Biochemist: The target is a bacterial FMN-dependent NADPH-azoreductase: MTRTSTTPANSATPADAGTSTGTGPADPVRLAVIIGSVRAGRYGPTVARWFTGEITGRDDVVVDVVDLLGSDLAPRMDRDPDPDLGARLAAADAFVVVTPEYNHSYPAGLKIAIDAFHSEWAAKPVGFVSYGGRSGGIRAVEHLRTVFVELHGAPVRDAVSLPDYWTLFDDDGALTDDGSAAQAAQLLAGQLVWWGRALRDARARHGALA

The starting design is a 70-residue minibinder: QNFFDPDNPETLELFREIKDEINLTVAIKDLSEDSLYKMFKFILRQLTGGKFSDEEIARLFQIFLKYIRA

Here is the predicted structure of the unmutated complex.
């Protein structure tokens, strides 16, 4: 009995795990990075810029930054929401929700955006980059996981949590921690690529979920 | 207008928005002054596109402290 399977498995795993076509620039995962706070004084743009900067070197993802502040969400449900927002969500293969924790939960504007759409979320992975006080926004994330499950989304295990985030960013908006958040961002991106390709292929092969 | 005038309506609106964002995240009374300054600076830069120098931000923060304690 011989054990010879060491080095090659590590070097080949990312390319071979997802699909026959799931690597390289020709078939990247379209990742919508959603800025979930719409308040004037929000930190969401700074956190999203940091996250996209952490993953910008990857050749397996293409980022679309979706800022809800710029969208007409029709909060009274008395008209259709912004059709450009709907098209961007539909085109995405995966989502990252960048969200503060407000009052132990997620912002109201984020829920309005989620509620404005339906099929655009389905059969796609969802990841979270949260920020807040001592919890780092994990309560907002846990509330959101159940919301996306209802919409046939697939919340992934890895996430980024930024506790006491005003201590973590310098004056230029760069994160000053010990690299733990950057590592979490790469793990999250890897999960979103893997699931994003798998579920994109499933939608192409089988049609709409349910 | 002079943003360093505590009665300037534009300044009062900025301060209200900053106060509200901080309180949604963490109670102001639970923050050290250093932490409060860092949050103030981040939010002010988002609201104003970074138009104030570090010295001007520090000046505005001293006025802001009086605003939230009033």
């Amino acid at each position: 009995m011989t054990r010879t399977s060491t080095t090659p498995a590590n070097s080949a795993t990312p390319a071979d795990a997802g699909t026959s076509t799931g690597t390289g620039p020709a078939d990247p995962v379209r990742l919508a990075v959603i800025i979930g706070s719409v308040r004037a004084g929000r930190y969401g743009p700074t956190v999203a810029r940091w996250f996209t900067g952490e993953i910008t070197g990857r050749d397996d993802v293409v980022v679309d930054v979706v800022d809800l502040l710029g969208s007409d969400l029709a909060p009274r449900m008395d008209r259709d929401p912004d059709p450009d927002l709907g098209a961007r969500l539909a085109a995405a293969d995966a989502f990252v929700v960048v969200t503060p924790e407000y009052n132990h939960s997620y912002p109201a504007g984020l829920k309005i955006a989620i509620d404005a759409f339906h099929s655009e979320w389905a059969a796609k992975p969802v990841g979270f980059v949260s920020y807040g006080g001592r919890s780092g926004g994990i309560r907002a994330v846990e509330h959101l996981r159940t919301v996306f499950v209802e919409l046939h989304g697939a919340p992934v295990r890895d996430a980024v949590s930024l506790p006491d985030y005003w201590t973590l960013f310098d004056d230029d908006g760069a994160l000053t921690d010990d690299g733990s958040a950057a590592q979490a961002a790469q793990l999250l991106a890897g999960q979103l690529v893997w699931w994003g390709r798998a579920l994109r292929d499933a939608r192409a092969r089988h049609g709409a979920l349910a | 207008q002079n943003f360093f005038d505590p009665d300037n309506p534009e300044t009062l609106e900025l301060f209200r928005e900053i106060k509200d964002e901080i309180n949604l995240t963490v109670a102001i009374k639970d923050l050290s002054e250093d932490s409060l300054y860092k949050m103030f600076k981040f939010i002010l830069r988002q609201l104003t596109g970074g138009k104030f120098s570090d010295e001007e931000i520090a000046r505005l923060f001293q006025i802001f402290l009086k605003y939230i304690r009033a």

Where does it sit?

Structural biologist: Mainly its first two helices meet the target's loops at Arg39 to Arg42, Glu101 to Asn103 and Asp171, along with Gly132 and the helical residues Tyr43, Thr46, Tyr165 and Trp166. All structures and binding changes here come from computation, not measurement.

Biochemist: Should Leu24→Asn, in the binder's first helix, count as a gain in binding?

Structural biologist: Yes, a predicted gain, and it becomes the working design. Asparagine gives up leucine's contact with target Arg39 but still rests against Tyr102 and keeps the backbone hydrogen bond to Asn103. It adds another hydrogen bond to Asn103, which may explain why an amide suits this spot.

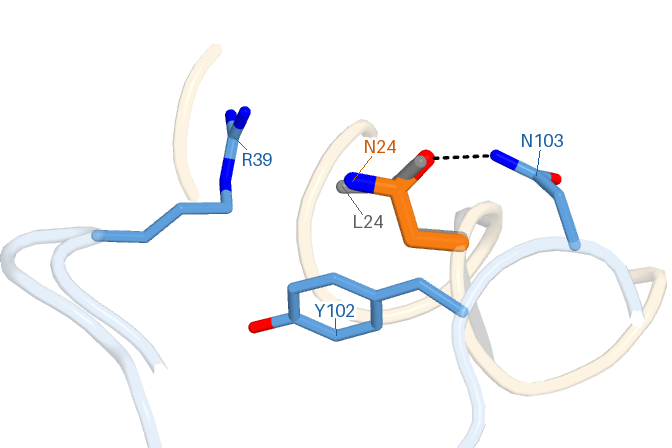
Leu24→Asn, with the old side chain gray, the new one orange, and target Arg39, Tyr102 and Asn103 blue. Dashes in these pictures mark polar contacts in a single prediction; some don't hold up in repeat predictions, and the text doesn't count them.

Biochemist: Would binding suffer with Glu17→Leu, in the same helix?

Structural biologist: No, it is predicted to hold steady, so Glu17 stays. Binder positions 17 and 20 both lose salt bridges to target Arg39, while leucine meets target Ala40, perhaps in compensation.

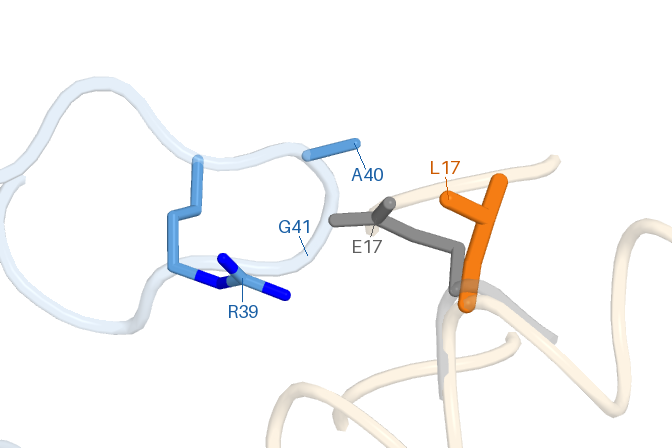
Glu17→Leu beside target Arg39, Ala40 and Gly41.

Biochemist: Is Gln1→His an upgrade?

Structural biologist: No, it is modelled as a sideways move. Neither residue, at the binder's very tip, makes lasting contact with the target.

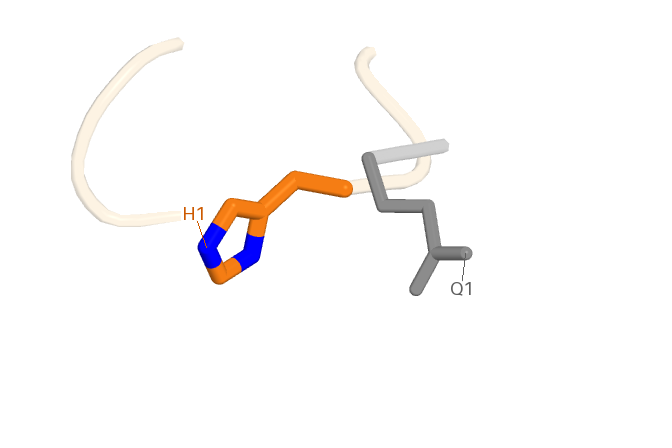
Gln1→His, with no target residue near enough to show.

Biochemist: Is the Glu17→Arg variant tighter or looser?

Structural biologist: Far looser, by prediction. The same salt bridges to target Arg39 disappear as with leucine, but arginine finds no stable contact in return. Since leucine is tolerated, the likely problem is a positive charge near Arg39.

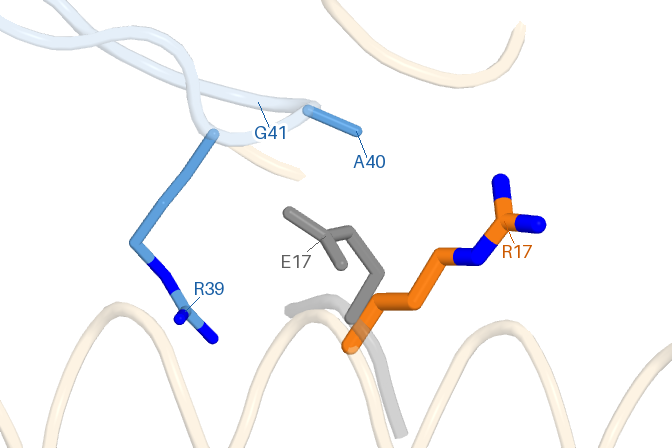
Glu17→Arg near target Arg39, Ala40 and Gly41.

Biochemist: Does Leu47→Ile, in the second helix, make a poorer binder?

Structural biologist: No, the computed binding is equivalent, and the working design keeps leucine. Both isomers lie against target Ala40 and Gly41.

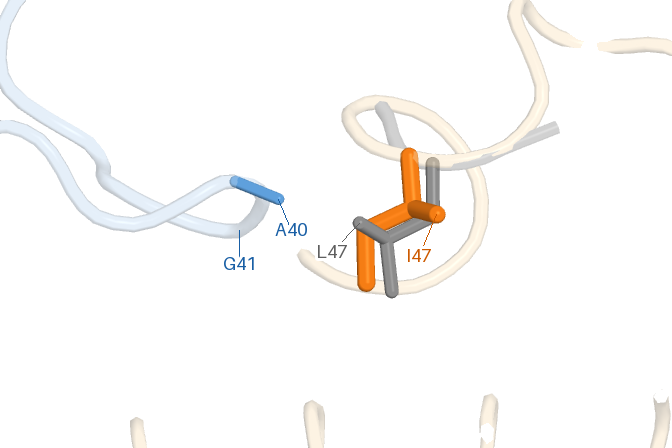
Leu47→Ile beside target Ala40 and Gly41.

Biochemist: How would the binder fare with Asn23→Arg, in the first helix?

Structural biologist: It is expected to be on par, so the mutation is left out. Either side chain only grazes target Asn103.

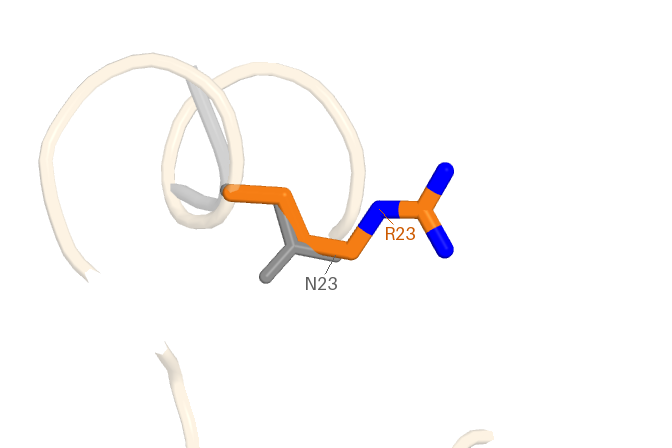
Asn23→Arg, with no target residue close enough to draw.

Biochemist: Take Thr25→Val in the first helix with Phe42→His, Ile43→Ala and Gln46→Glu in the second. Does that variant gain binding?

Structural biologist: Yes, it is predicted to, and all four enter the working design. Val25 keeps threonine's contacts with target Gly132 and Tyr165 and adds Tyr102, a plausible setting for a nonpolar side chain. His42 still leans on target Tyr43 and now hydrogen-bonds to Thr46, which phenylalanine can only touch. Ala43 stays against target Gly41, and Glu46 settles there too, where glutamine only brushes Arg42 and Thr46. Because they arrive together, none can be singled out.

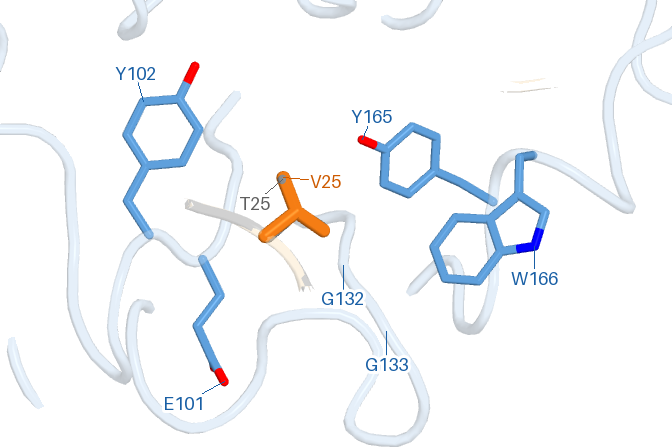
Thr25→Val among target Tyr102, Gly132, Tyr165 and Trp166.

Biochemist: If Glu46→Lys follows, would binding suffer?

Structural biologist: Yes, severely, according to the prediction. Glutamate rests on target Gly41, but the lysine variant cannot be placed reliably, so there are no new contacts to read. Repulsion from nearby target Arg42 and Arg49 is one possibility.

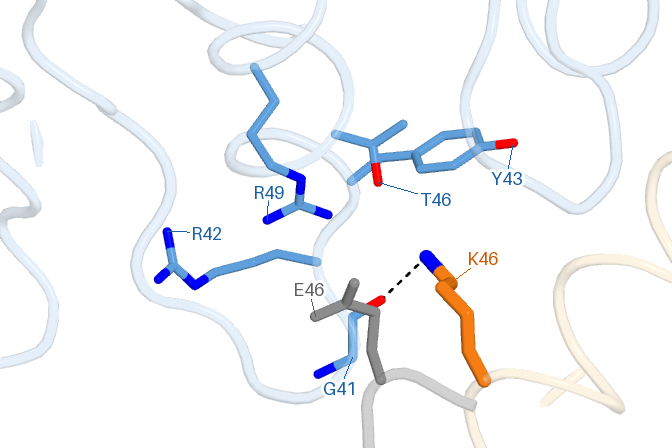
Glu46→Lys with target Gly41, Arg42, Thr46 and Arg49.

Biochemist: Is Ala43→Met an upgrade over the working design?

Structural biologist: No, a predicted downgrade. Methionine still touches target Gly41, but binder Glu46 loses its contact there. The longer side chain may crowd a close approach to the target's backbone.

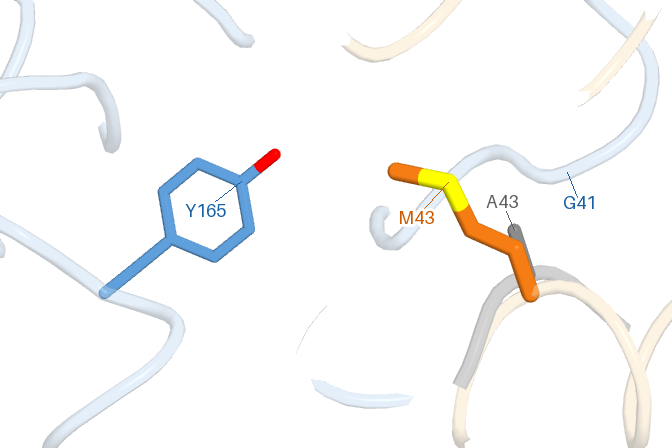
Ala43→Met near target Gly41 and Tyr165.

Biochemist: What about Asp20→Leu in the first helix, Val26→Ile in the following loop, and Met39→Ala and Leu47→Tyr in the second helix: tighter or looser?

Structural biologist: Looser, as modelled. Each position keeps its target partners: 20 skims Arg39, 26 and 39 meet Trp166, and 47 meets Ala40 and Gly41. Elsewhere, hydrogen bonds from binder Ser35 to target Trp166 and binder His42 to target Thr46 vanish, although binder Glu46 gains one to Thr46. Those losses may matter, but no single mutation can be blamed.

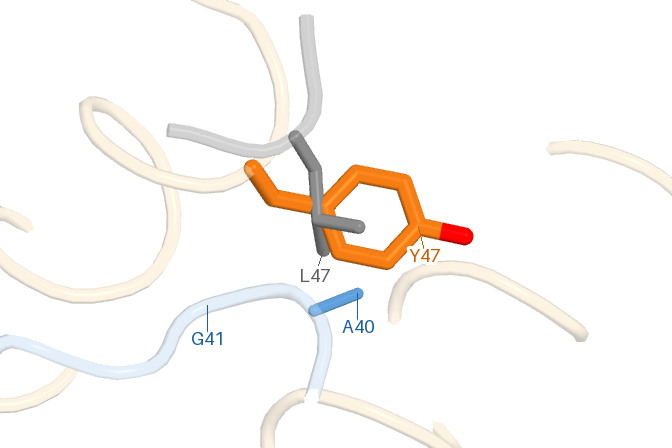
Leu47→Tyr beside target Ala40 and Gly41.

Biochemist: Is the Glu21→Phe variant, changed in the first helix, a poorer binder?

Structural biologist: Yes, it is predicted to be much poorer. Glutamate forms a salt bridge with target Arg39 and a hydrogen bond to Tyr102, while nestling against Gly41 and Arg42. Phenylalanine touches all four but supplies neither polar bond, suggesting that filling the space is not enough. Binder His42 also loses its bond to target Thr46.

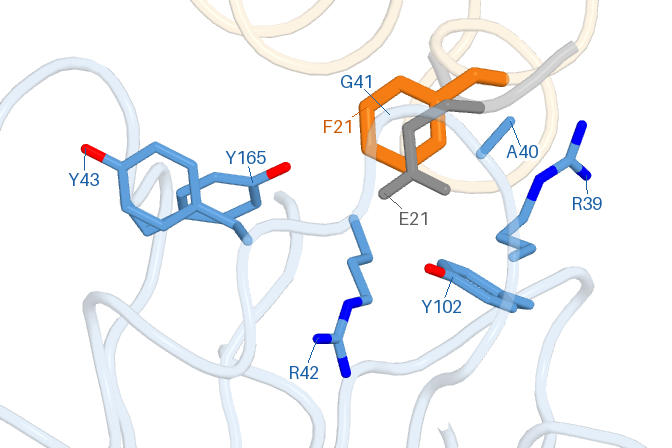
Glu21→Phe among target Arg39, Gly41, Arg42 and Tyr102.

Biochemist: Were the second helix to carry Ser35→Val, how would the binder fare?

Structural biologist: Worse, the prediction says. Both residues touch target Trp166, but valine lacks serine's hydroxyl and loses the hydrogen bond, a likely cost. Binder Leu31 also slips off that tryptophan.

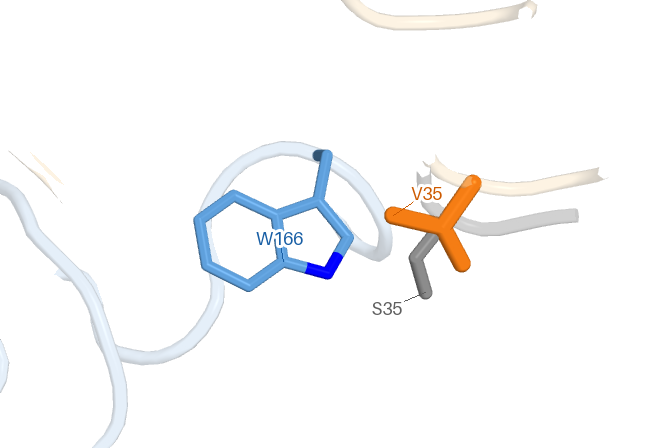
Ser35→Val beside target Trp166.

Biochemist: Do Glu21→Met, Asn24→Ser, Arg45→Lys and Leu47→Phe, spread over the first two helices, add up to a gain?

Structural biologist: No, to a computed loss. Met21 retains only a contact with target Arg39, without the salt bridge or the bond to Tyr102. Ser24 keeps the backbone bond to target Asn103 but trades the additional one for a bond to Arg39. Lys45 loses arginine's faint contact with target Asp171, and Phe47 keeps leucine's partners. Losing the glutamate is a reasonable suspect, though this variant doesn't isolate it.

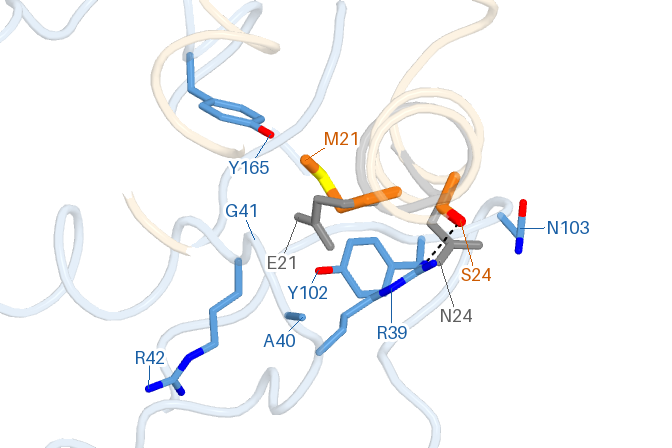
Glu21→Met and Asn24→Ser with target Arg39, Tyr102 and Asn103.

Biochemist: Would binding suffer with Ser35→Phe?

Structural biologist: Yes, it is expected to. The ring reaches target Trp166 and Thr167, and binder Lys38 gains hydrogen bonds to the target's backbone, but serine's bond to Trp166 is gone. Valine shares that loss, which points to the small hydroxyl side chain being worth more than added surface.

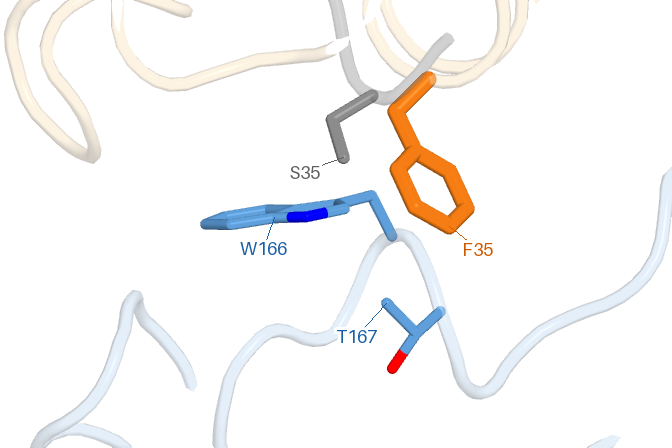
Ser35→Phe beside target Trp166 and Thr167.

Biochemist: Is Leu47→Ile an upgrade on the present working design?

Structural biologist: Yes, this time it is a predicted upgrade, and it is kept. Its target partners remain Ala40 and Gly41, so they don't explain the gain. Binder Asp54 is no longer close to the like-charged target Asp171, but that also happens in several losing variants. Isoleucine's shape may simply fit better alongside the four mutations adopted since its earlier, neutral result.

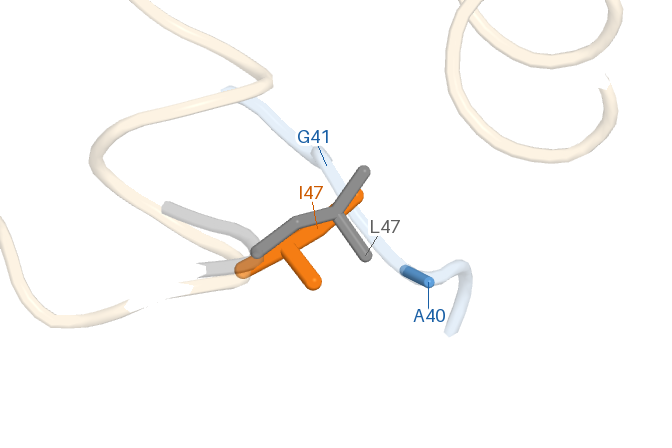
Leu47→Ile with target Ala40 and Gly41.

Biochemist: Does reverting with Glu46→Gln make binding tighter or looser?

Structural biologist: Neither; the modelled affinity matches, and Glu46 stays. Glutamine keeps the contact with target Gly41 and hydrogen-bonds to the backbone of Gly41 and Arg42. A negative charge therefore seems optional here, even though lysine is poorly tolerated.

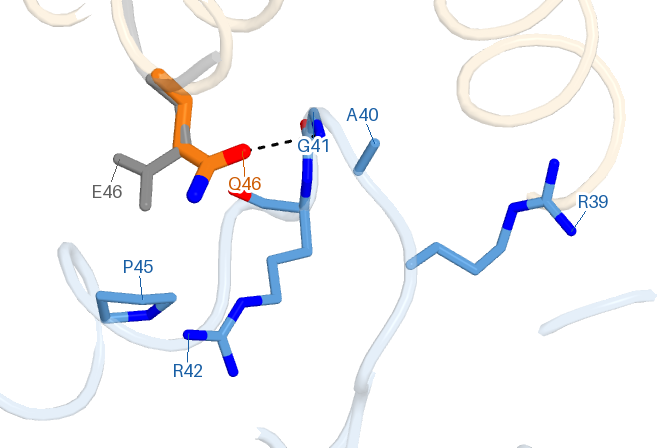
Glu46→Gln near target Gly41, Arg42 and Pro45.

Biochemist: Is the Glu21→Trp variant a poorer binder?

Structural biologist: Yes, far poorer in the prediction. Tryptophan lies against target Arg39 and Gly41 but loses the salt bridge and the contacts with Arg42 and Tyr102. As with phenylalanine, binder His42 lets go of target Thr46 and binder Ala43 leaves target Gly41, so a bulky ring may also disturb the second helix.

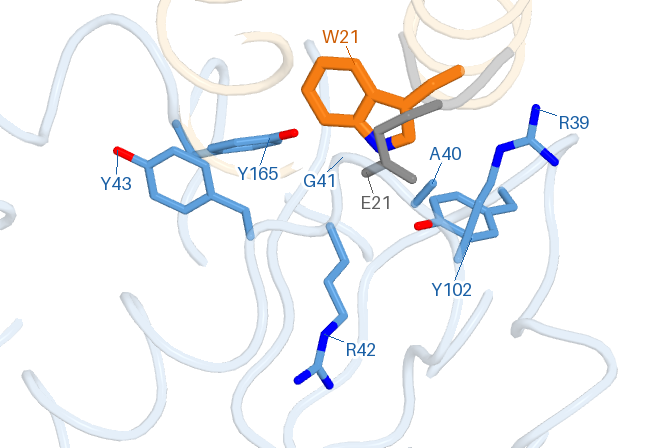
Glu21→Trp among target Arg39, Gly41, Arg42 and Tyr102.

Biochemist: Which design comes out best overall?

Structural biologist: The one carrying Leu24→Asn, Thr25→Val, Phe42→His, Ile43→Ala, Gln46→Glu and Leu47→Ile. It is predicted to bind far better than the start, with a confidently modelled interface. Its sequence is: QNFFDPDNPETLELFREIKDEINNVVAIKDLSEDSLYKMFKHALREITGGKFSDEEIARLFQIFLKYIRA

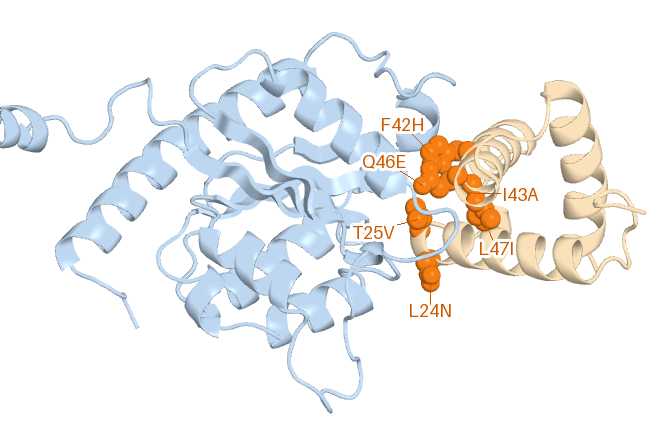
The final complex, with the target pale blue, the binder pale orange, and side chains that differ from the start as orange spheres.

Biochemist: So what does this target want from a binder?

Structural biologist: On the binder's first helix, the predictions favor glutamate at 21 to pair with target Arg39 and Tyr102, and asparagine at 24 to bond with target Asn103. Around target Trp166, they favor a small hydrogen-bonding serine at binder position 35, accompanied by the nonpolar Val26, Leu31 and Met39.

Against target Ala40 and Gly41, the preferred binder residues are compact: alanine over methionine at 43 and, in the final setting, isoleucine at 47, with either glutamate or glutamine at 46. Binder Val25 and His42 are supported only as part of a group, while binder Lys41 and Arg45 complete the modelled interface at target Asp171.

The predictions argue most strongly against positive charges at binder positions 17 and 46, near the target's arginines, and against aromatic rings at 21. They also disfavor trading the hydrogen bond at 35 for nonpolar bulk.